The nanobody in this study covered a mostly helical surface of an ArsR family transcriptional regulator, where hydrophobic and aromatic side chains lay among charged residues and short loops. All structures and binding changes described here were predicted by computation, and none was observed experimentally.

Target sequence: MNKEDVSGLAGLFSGSIAKILDFLLIHKGFDYSKTEIAENSGVGYKTLFDNWDKLKRYGLVKETRTIGRATLYTINQNSPIVKALKKSQHEIMFYDAEIVAQEQVEKGIVLEIKREEVQV

Starting nanobody sequence: EVQLLESGGGLVQPGGSLRLSCAASGRTSSISTLAWFRQAPGKERELVSEIYSNGSIDYADSVKGRFTISRDNSKNTLYLQMNSLKPEDTAVYYCNANLWEGSKNSYYWGQGTLVTVSS

Folding the sequences together gives this model.
């Protein structure tokens, strides 16, 4: 089923770091400038800048290359912390899908009962 | 919206092979990852393999060297070639897609296809 509300890390955790991590985890193998990360994550550049040292401190991002004046970064896929975050991202997305599916089954059961009662 | 439909599951003897397919339809242009998960009876769902839009691939250690994930972008289809199958590979196999549009992700799950490895 489609989830148009936020899920993944940002579904559980409030704040910009979760949005940044969700973007980078889903786009493993691509590299981006800080500006591109902020834009694609839906965070302001100042917010990204203010949180960048934390991402570096825990080894979550790594520098890949420089194109012109822009330095590019990617998720550090070899980090045990990143691997744990990726697994958590999947678990949260799966859990949210189960909740939605259960809610639709319950609504479907109620609607079928009401239709049968009306026919009587 | 994206719809995922798995096929190719069945009963196979140990040492045999199966190829699973997952056909994606609908709004597929923004798919960032495609993955296979599996859930054996009484166990937690686990990642089998994931392929990213740049071609990067992850495999679970338990399937490395035996399973191969691939995609055909012209058909919007994800495949899992499973060789040297073992009884512990018995599970329902699920297709998963993650899309990134604007600054939001969307995710989709198929309904699963059963693989039984048994004599």
């Amino acid at each position: 089923m489609n989830k148009e509300d936020v899920s993944g890390l940002a579904g559980l955790f409030s704040g910009s770091i979760a949005k940044i991590l969700d973007f980078l985890l889903i786009h493993k193998g691509f590299d981006y400038s800080k500006t591109e990360i902020a834009e694609n994550s839906g965070v302001g550049y100042k917010t990204l800048f203010d949180n960048w040292d934390k991402l570096k401190r825990y080894g979550l991002v790594k520098e890949t290359r420089t194109i012109g004046r822009a330095t590019l970064y990617t998720i550090n896929q070899n980090s045990p912390i990143v691997k744990a975050l990726k697994k958590s991202q999947h678990e949260i997305m799966f859990y949210d899908a189960e909740i939605v599916a259960q809610e639709q089954v319950e609504k479907g059961i109620v609607l079928e009962i009401k239709r049968e009662e009306v026919q009587v | 919206e994206v719809q995922l439909l798995e096929s190719g599951g069945g009963l196979v003897q140990p040492g045999g092979s199966l190829r699973l397919s997952c056909a994606a339809s609908g709004r597929t242009s923004s798919i960032s990852t495609l993955a296979w998960f599996r859930q054996a009876p009484g166990k937690e769902r686990e990642l089998v393999s994931e392929i990213y839009s740049n071609g990067s691939i992850d495999y679970a250690d338990s399937v490395k060297g035996r399973f191969t994930i691939s995609r055909d972008n012209s058909k919007n289809t994800l495949y899992l070639q499973m060789n040297s199958l073992k009884p512990e590979d018995t599970a329902v196999y699920y297709c998963n897609a993650n899309l990134w549009e604007g600054s939001k992700n969307s995710y989709y799950w198929g309904q699963g296809t059963l693989v039984t490895v048994s004599s």

Residues are numbered sequentially along each chain, not by an antibody scheme, and CDR1, CDR2 and CDR3 are the nanobody's binding loops. Mutations always refer to the nanobody. Each variant was built on, and compared with, the baseline: the best design so far, initially the starting sequence.

## Variant 1: Asn54Leu/Tyr107Asp

For Asn54Leu/Tyr107Asp, binding was expected to be much weaker than the baseline's, and no reliable complex emerged. In CDR2, Asn54 had hydrogen-bonded to the backbone of target Gly29 and touched Phe30. In CDR3, Tyr107 had rested against target Ser7 and Ala97. Leucine cannot make that side-chain hydrogen bond, and aspartate replaces a broad ring with a small charge, so either could have been responsible.

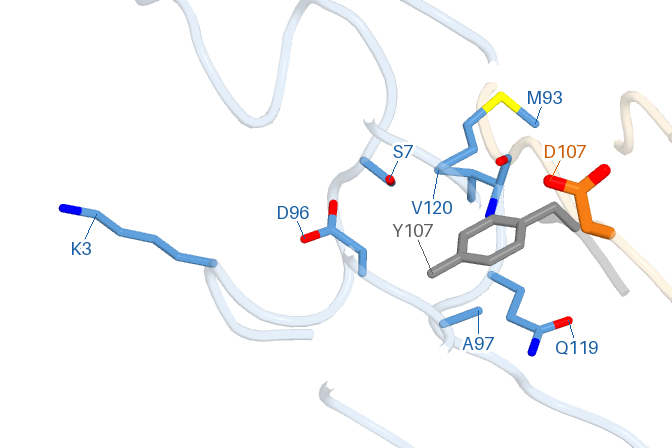
Tyr107Asp near target Ser7, Met93 and Ala97, with the old side chain gray, the new one orange and target residues blue. The close-ups each come from a single predicted structure, whose polar contacts are dashed; only those that persist from model to model count as bonds in the text.

## Variant 2: Ser32Leu/Lys104Asn/Tyr107Leu

For Ser32Leu/Lys104Asn/Tyr107Leu, the predicted strength of binding shrank sharply, with no dependable placement on the target. Ser32 in CDR1 had hydrogen-bonded to target His27, which leucine cannot do, and position 107 again lost its ring. Lys104 in CDR3 had no lasting contact, making it a less obvious suspect.

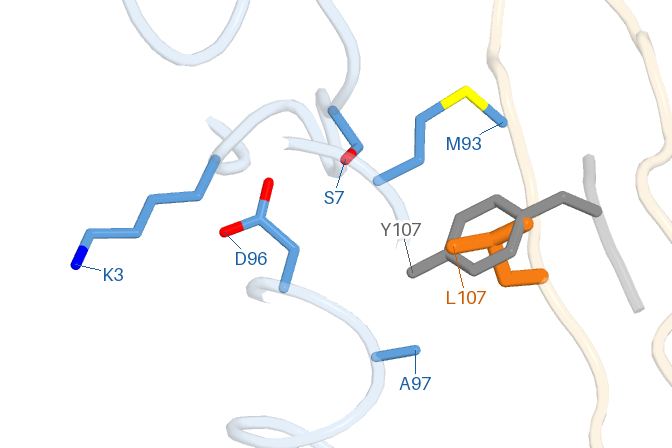
Tyr107Leu with target Ser7, Met93, Asp96 and Ala97.

## Variant 3: Ser32Asn/Asn98Leu/Trp100Met

Consider Ser32Asn/Asn98Leu/Trp100Met, which greatly worsened predicted binding and left the nanobody's position uncertain. Trp100 in CDR3 had lain against target Asp22, Phe23, Ile26 and His27 while hydrogen-bonding to the Asn40 backbone. Methionine has neither its flat face nor its ring NH. However, the mutations also altered Ser32, beside target His27, and Asn98, beside target Met93, so the cause was not isolated.

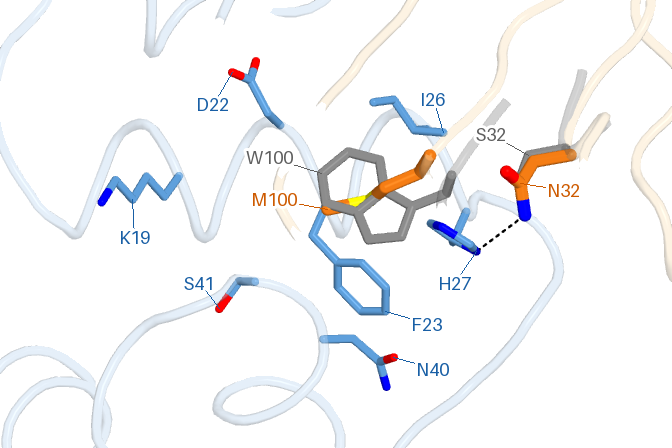
Trp100Met and Ser32Asn with target Asp22, Phe23, Ile26, His27 and Asn40.

## Variant 4: Ser103Arg

According to the prediction, Ser103Arg bound about as well as the baseline. Ser103 in CDR3 had only grazed the target from Glu39 to Gly42. The longer arginine hydrogen-bonded to the Glu39 backbone and leaned on Asn40 and Gly42. Meanwhile, framework Glu44 came near target Glu91, a pairing of like charges that may have offset any gain. The mutation was not kept.

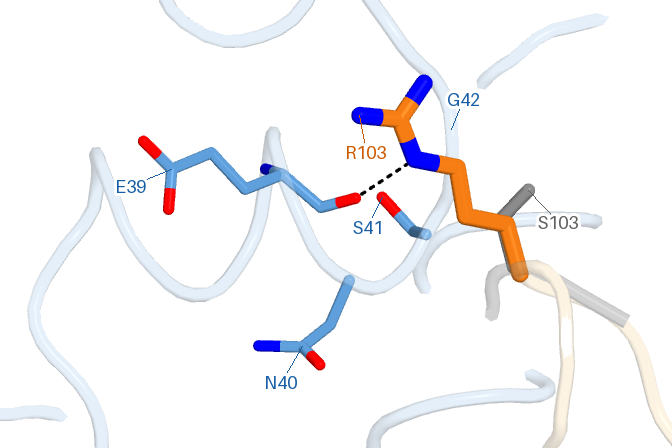
Ser103Arg beside target Glu39, Asn40, Ser41 and Gly42.

## Variant 5: Gly102Asp/Lys104Tyr/Tyr107Arg

Predicted engagement of the target by Gly102Asp/Lys104Tyr/Tyr107Arg waned severely, and no trustworthy arrangement was found. Gly102 had skimmed target Asn40, while Lys104 had no regular partner. Aspartate may have restricted the CDR3 backbone, or arginine may have been a poor substitute for the ring against target Ser7 and Ala97.

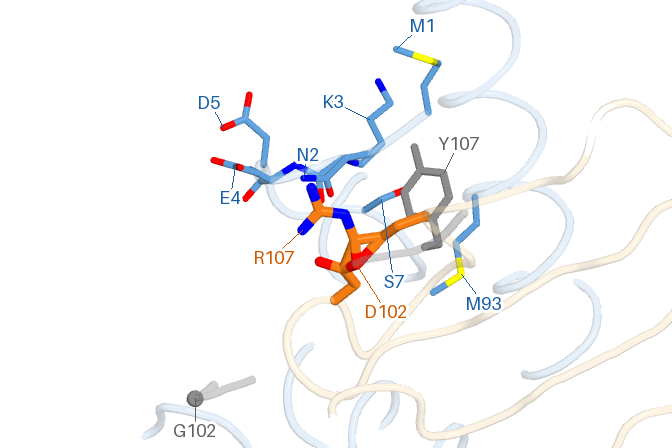
Tyr107Arg and Gly102Asp, overlaid on the earlier design's pose, with target Asn2, Lys3, Ser7 and Met93.

## Variant 6: Tyr52Asp/Tyr108Asn

Tyr52Asp/Tyr108Asn likely disfavored complex formation by a wide margin in the model. Tyr52 in CDR2 had covered target Ile26 and Lys28, whereas aspartate only hydrogen-bonded to the Gly29 backbone. In CDR3, Asn108 lost the tyrosine's contact with target Asn2. Trp100 gained contact with target Asn40, but the new interactions apparently could not replace the lost aromatic surface.

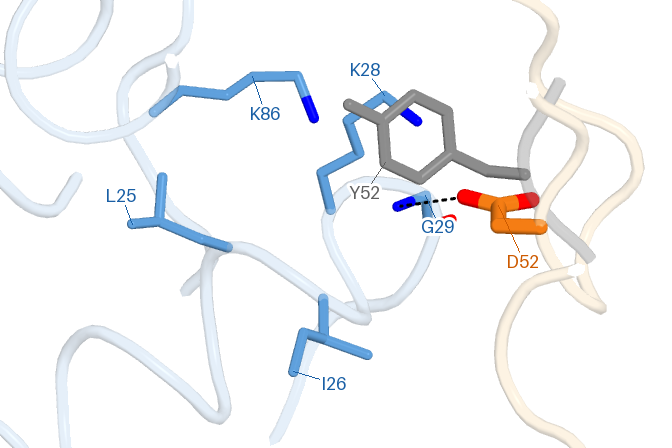
Tyr52Asp with target Ile26, Lys28, Gly29 and Lys86.

## Variant 7: Trp100Leu

For Trp100Leu, binding was expected to be far weaker than the baseline's, and the model could not settle on a complex. This single mutation isolated the tryptophan. Leucine is hydrophobic too, but it was probably too small to span target Asp22, Phe23, Ile26 and His27, and its side chain could not hydrogen-bond to Asn40.

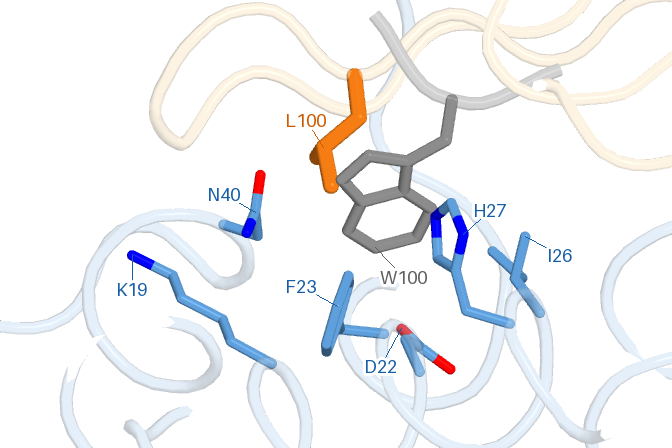
Trp100Leu among target Asp22, Phe23, Ile26, His27 and Asn40.

## Variant 8: Ser32Gly/Ser56Ala

For Ser32Gly/Ser56Ala, the computed strength of binding shrank. Gly32 gave up the hydrogen bond and packing with target His27 and merely brushed Ile26. In CDR2, Ala56 lost the serine's faint contact with target Lys28 and Gly29, and Glu44 again approached target Glu91. The missing His27 bond was the most plausible cause, though it was not tested separately.

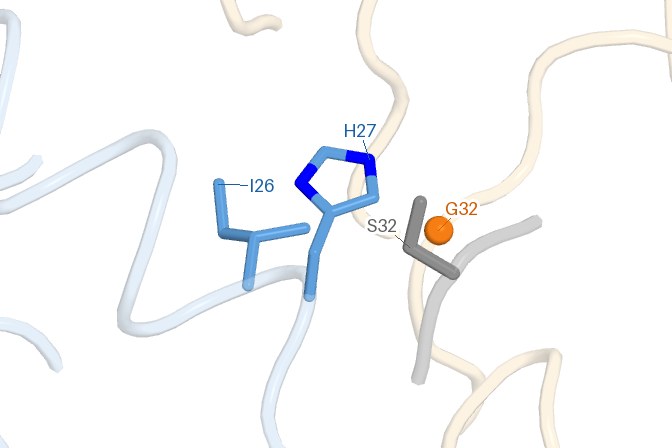
Ser32Gly beside target Ile26 and His27.

## Variant 9: Thr33Glu/Ser56Ala/Trp100Leu

Consider Thr33Glu/Ser56Ala/Trp100Leu, which severely worsened predicted binding and yielded no credible complex. Thr33 in CDR1 had touched target Ile26, an unpromising neighbor for a charged glutamate. Yet Trp100Leu alone had been enough to produce this outcome, so little could be learned about positions 33 and 56.

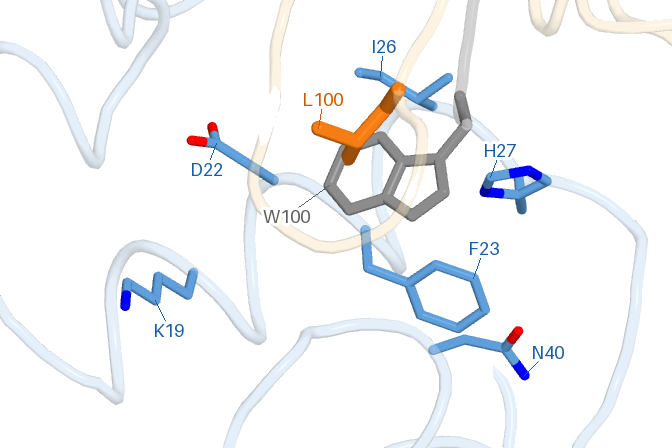
Trp100Leu with target Lys19, Asp22, Phe23, Ile26, His27 and Asn40.

## Variant 10: Ser53Gly/Tyr107Phe/Tyr108Ser

According to the prediction, Ser53Gly/Tyr107Phe/Tyr108Ser bound much as the baseline did, and it was not kept. Position 53 in CDR2 still grazed target Phe30. Phe107 retained the contacts with target Ser7 and Ala97 and added Asp96, while Ser108 lost target Asn2. Nearby, Asn105 traded target Ile26 for a backbone-to-backbone hydrogen bond with Ser7, and Ser32 gained contact with Ile26.

Tyr108 was thus dispensable in this setting, which suggested that position 52 had mattered more in variant 6.

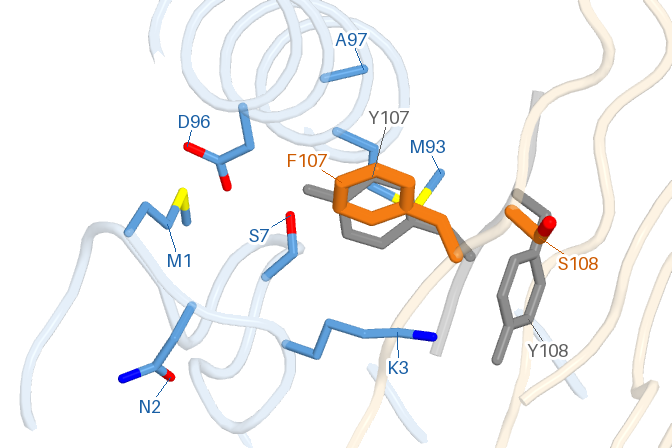
Tyr107Phe and Tyr108Ser with target Asn2, Ser7, Asp96 and Ala97.

## Variant 11: Ser30Asp/Ser103Arg

Predicted engagement of the target by Ser30Asp/Ser103Arg intensified, and this variant became the baseline. Arg103 again hydrogen-bonded to the target's Glu39 backbone and touched Gly42. Ser32 gained contact with target Ile26 as Asn105 lost it, and framework Trp109 reached target Met93, although Glu44 sat near target Glu91.

Ser103Arg alone had been neutral, which pointed to Asp30, either by itself or together with the arginine. Neither serine nor aspartate at this CDR1 position made a steady contact, so any effect was presumably indirect.

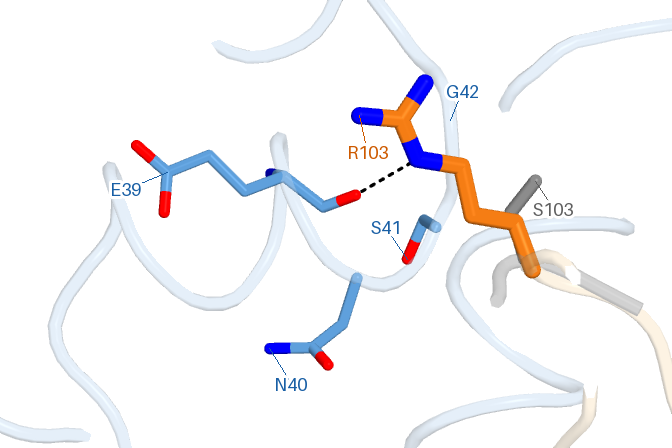
Ser103Arg with the target stretch from Glu39 to Gly42.

## Variant 12: Tyr107Phe

Tyr107Phe likely disfavored complex formation strongly, as modelled. In the new baseline, Tyr107 lay against target Ser7 and Met93, while phenylalanine touched Ser7 and Ala97. The nanobody's Phe37, Asn96 and Trp109 also lost Met93. Removing the hydroxyl seemed to disturb a whole cluster around that methionine. The same mutation had been tolerated in variant 10, so its effect evidently depended on the surrounding sequence.

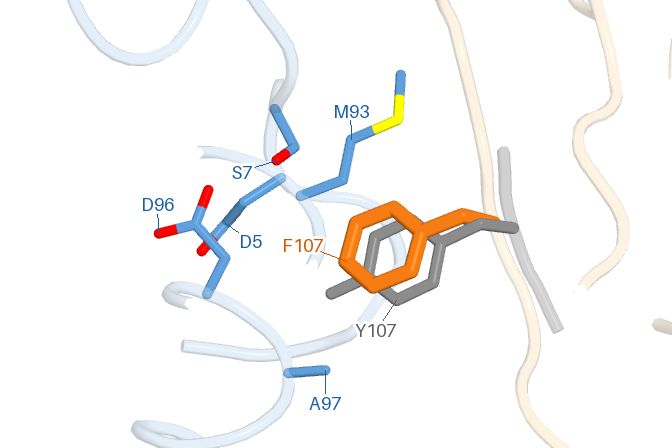
Tyr107Phe near target Ser7, Met93 and Ala97.

## Variant 13: Tyr52Arg/Leu99Gly

For Tyr52Arg/Leu99Gly, binding was expected to be much weaker than the baseline's, and the nanobody sat differently on the target. Tyr52 had covered target Ile26 and Lys28 and, in this baseline, hydrogen-bonded to Lys86. Arg52 instead met the target's Asp31 backbone and Tyr32, forming a salt bridge with Glu36 but lying close to the like-charged Arg65. Gly99 in CDR3 lost a light contact with target Ile26. A positive charge may have been unwelcome between the target's lysines, or glycine may have loosened the loop.

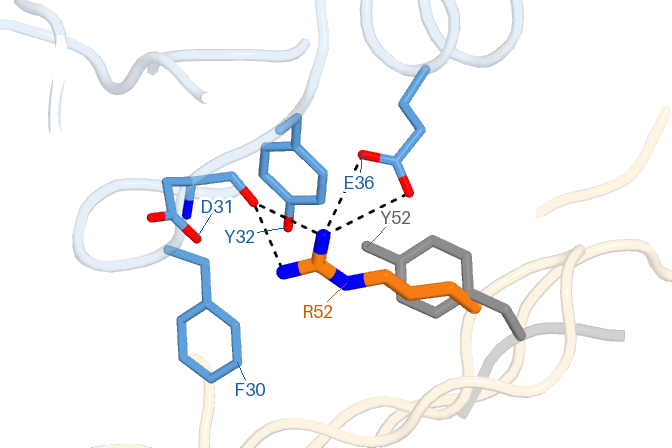
Tyr52Arg with target Phe30, Asp31, Tyr32 and Glu36, the old binder overlaid on the new pose.

## Variant 14: Ile57Thr

For Ile57Thr, the predicted strength of binding shrank dramatically. Neither side chain at this CDR2 position made lasting contact with the target, yet Phe37 and Asn96 both lost target Met93. Isoleucine may have supported the nanobody's own structure, but the contacts did not reveal how.

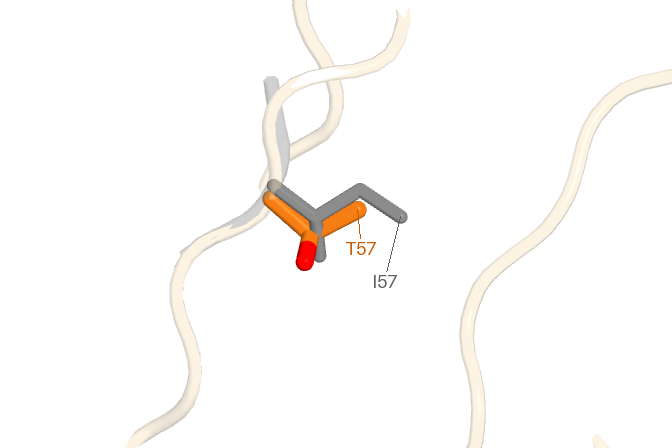
Ile57Thr, with no target residue close enough to be drawn.

## Variant 15: Glu50Trp/Trp100Ile

Consider Glu50Trp/Trp100Ile, which drastically worsened predicted binding and produced no convincing pose. Glu50 in CDR2 had formed a salt bridge with target Lys86 and a hydrogen bond with His90, and a bulky, neutral tryptophan could not supply that charge. Isoleucine at 100 probably shared leucine's shortcomings, so the cost of losing Glu50 remained unknown.

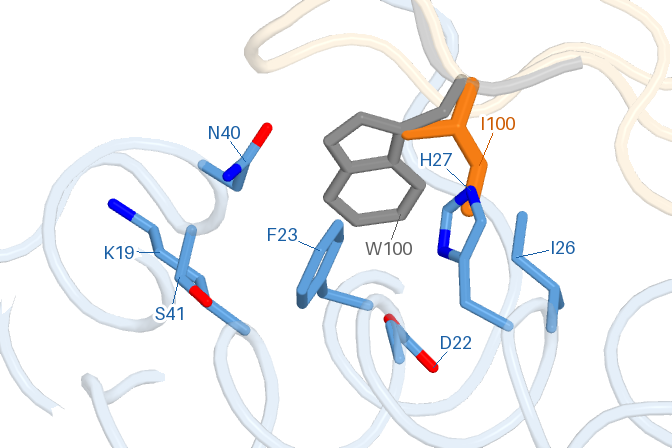
Trp100Ile, overlaid on the earlier design's pose, with target Asp22, Phe23, Ile26, His27 and Asn40.

## Variant 16: Thr33Ile/Asn54Asp/Asn96Met

According to the prediction, Thr33Ile/Asn54Asp/Asn96Met bound far worse than the baseline. Ile33 stayed against target Ile26. Asp54 still touched target Gly29 and Phe30 but, lacking asparagine's donor group, lost the hydrogen bonds to the Lys28 and Gly29 backbone. Met96 in CDR3 scarcely reached target Met93, which asparagine had contacted.

Glu50 and Tyr52 also let go of target Lys86, and Ser32 lost its packing with His27. New contacts, including a salt bridge from Glu101 to target Lys3, apparently did not compensate.

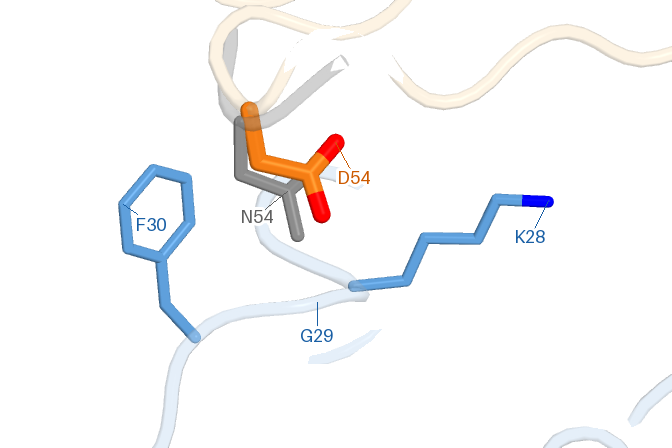
Asn54Asp beside target Lys28, Gly29 and Phe30.

## Variant 17: Thr33Trp/Arg103Thr

Predicted engagement of the target by Thr33Trp/Arg103Thr waned steeply. Trp33 lay against target His90 instead of Ile26, perhaps being too large for the threonine's place. Thr103 touched target Ser41 and Gly42 but lost the bond to the Glu39 backbone. Ser32 also lost target Ile26, and Phe37 lost Met93. Moving Glu44 away from target Glu91 did not rescue the variant.

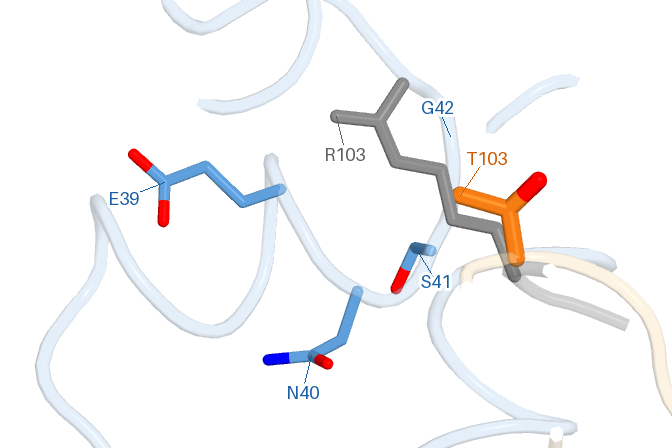
Arg103Thr with target Glu39, Asn40, Ser41 and Gly42.

## Variant 18: Asn54Gly

Asn54Gly likely favored complex formation in the model, and it was carried into the baseline. Glycine only brushed target Lys28, Gly29 and Phe30, giving up asparagine's hydrogen bonds, and Tyr52 lost its bond to target Lys86. These losses did not explain the gain. A smaller residue may have eased crowding or strain in the CDR2 turn, and the asparagine's bonds were evidently not essential.

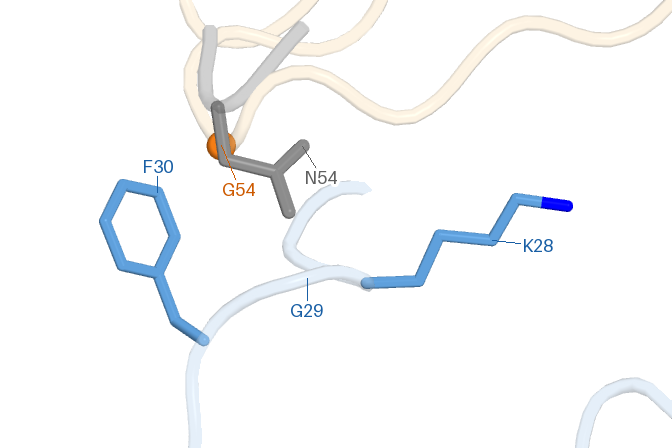
Asn54Gly beside target Lys28, Gly29 and Phe30.

## Variant 19: Thr33Ile/Tyr52Phe/Gly54Ser

For Thr33Ile/Tyr52Phe/Gly54Ser, binding was expected to be stronger than the baseline's, and all three mutations were kept. Ile33 offered target Ile26 a more hydrophobic partner. Phe52 preserved the ring against target Ile26 and Lys28, shedding a hydroxyl that no longer bonded to Lys86. Ser54 restored a hydrogen bond to the target's Lys28 backbone and contact with Gly29 and Phe30 while remaining small.

Arg103 gained target Asn40, whereas Ser32 lost packing with His27 and Ser56 lost Lys28. No single mutation could be credited.

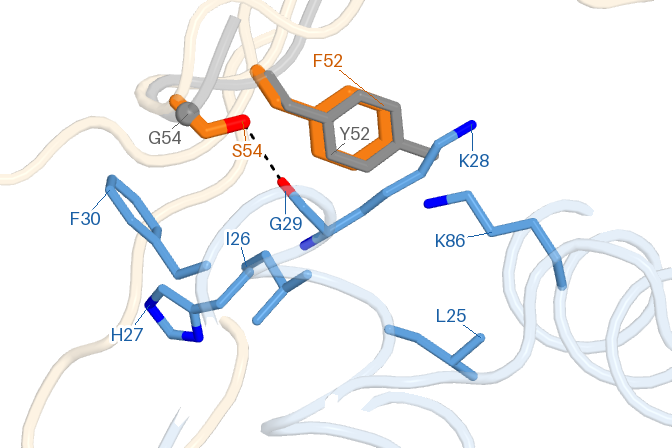
Tyr52Phe and Gly54Ser with target Ile26, Lys28, Gly29, Phe30 and Lys86.

## What the target wanted

The best design carried Ser30Asp/Thr33Ile/Tyr52Phe/Asn54Ser/Ser103Arg. Its interface was modelled with confidence, and it was predicted to bind far better than the starting nanobody.

Final sequence: EVQLLESGGGLVQPGGSLRLSCAASGRTSDISILAWFRQAPGKERELVSEIFSSGSIDYADSVKGRFTISRDNSKNTLYLQMNSLKPEDTAVYYCNANLWEGRKNSYYWGQGTLVTVSS

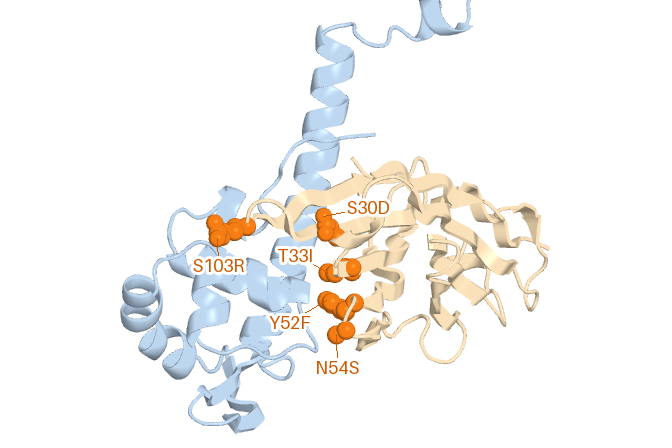
The whole final complex, with the target pale blue, the binder pale orange and the side chains that differ from the start shown as orange spheres.

The predictions favored enclosing target Ile26 with tryptophan at 100, an aromatic ring at 52 and a modest branched side chain at 33. Small residues suited the edges: serine at 32 to hydrogen-bond with target His27, and glycine or serine at 54 against the target's Lys28 to Phe30 loop. Arg103 reached the target's Glu39 backbone, but it accompanied a gain only when paired with Asp30.

On the target helix bearing His90, Met93 and Phe94, the predictions favored keeping the nanobody's Phe37, Asn96, Tyr107 and Trp109 around the methionine. Acidic Glu50 and Asp58 paired with target Lys86 and Lys28, respectively, though neither was tested alone.

The clearest things to avoid were shrinking Trp100, making Ile57 polar and, once Tyr107 lay against target Met93, removing its hydroxyl. Charges at 52 or 107, tryptophan at 33, and leucine or aspartate at 54 also appeared only in variants predicted to bind much worse, although always alongside other mutations.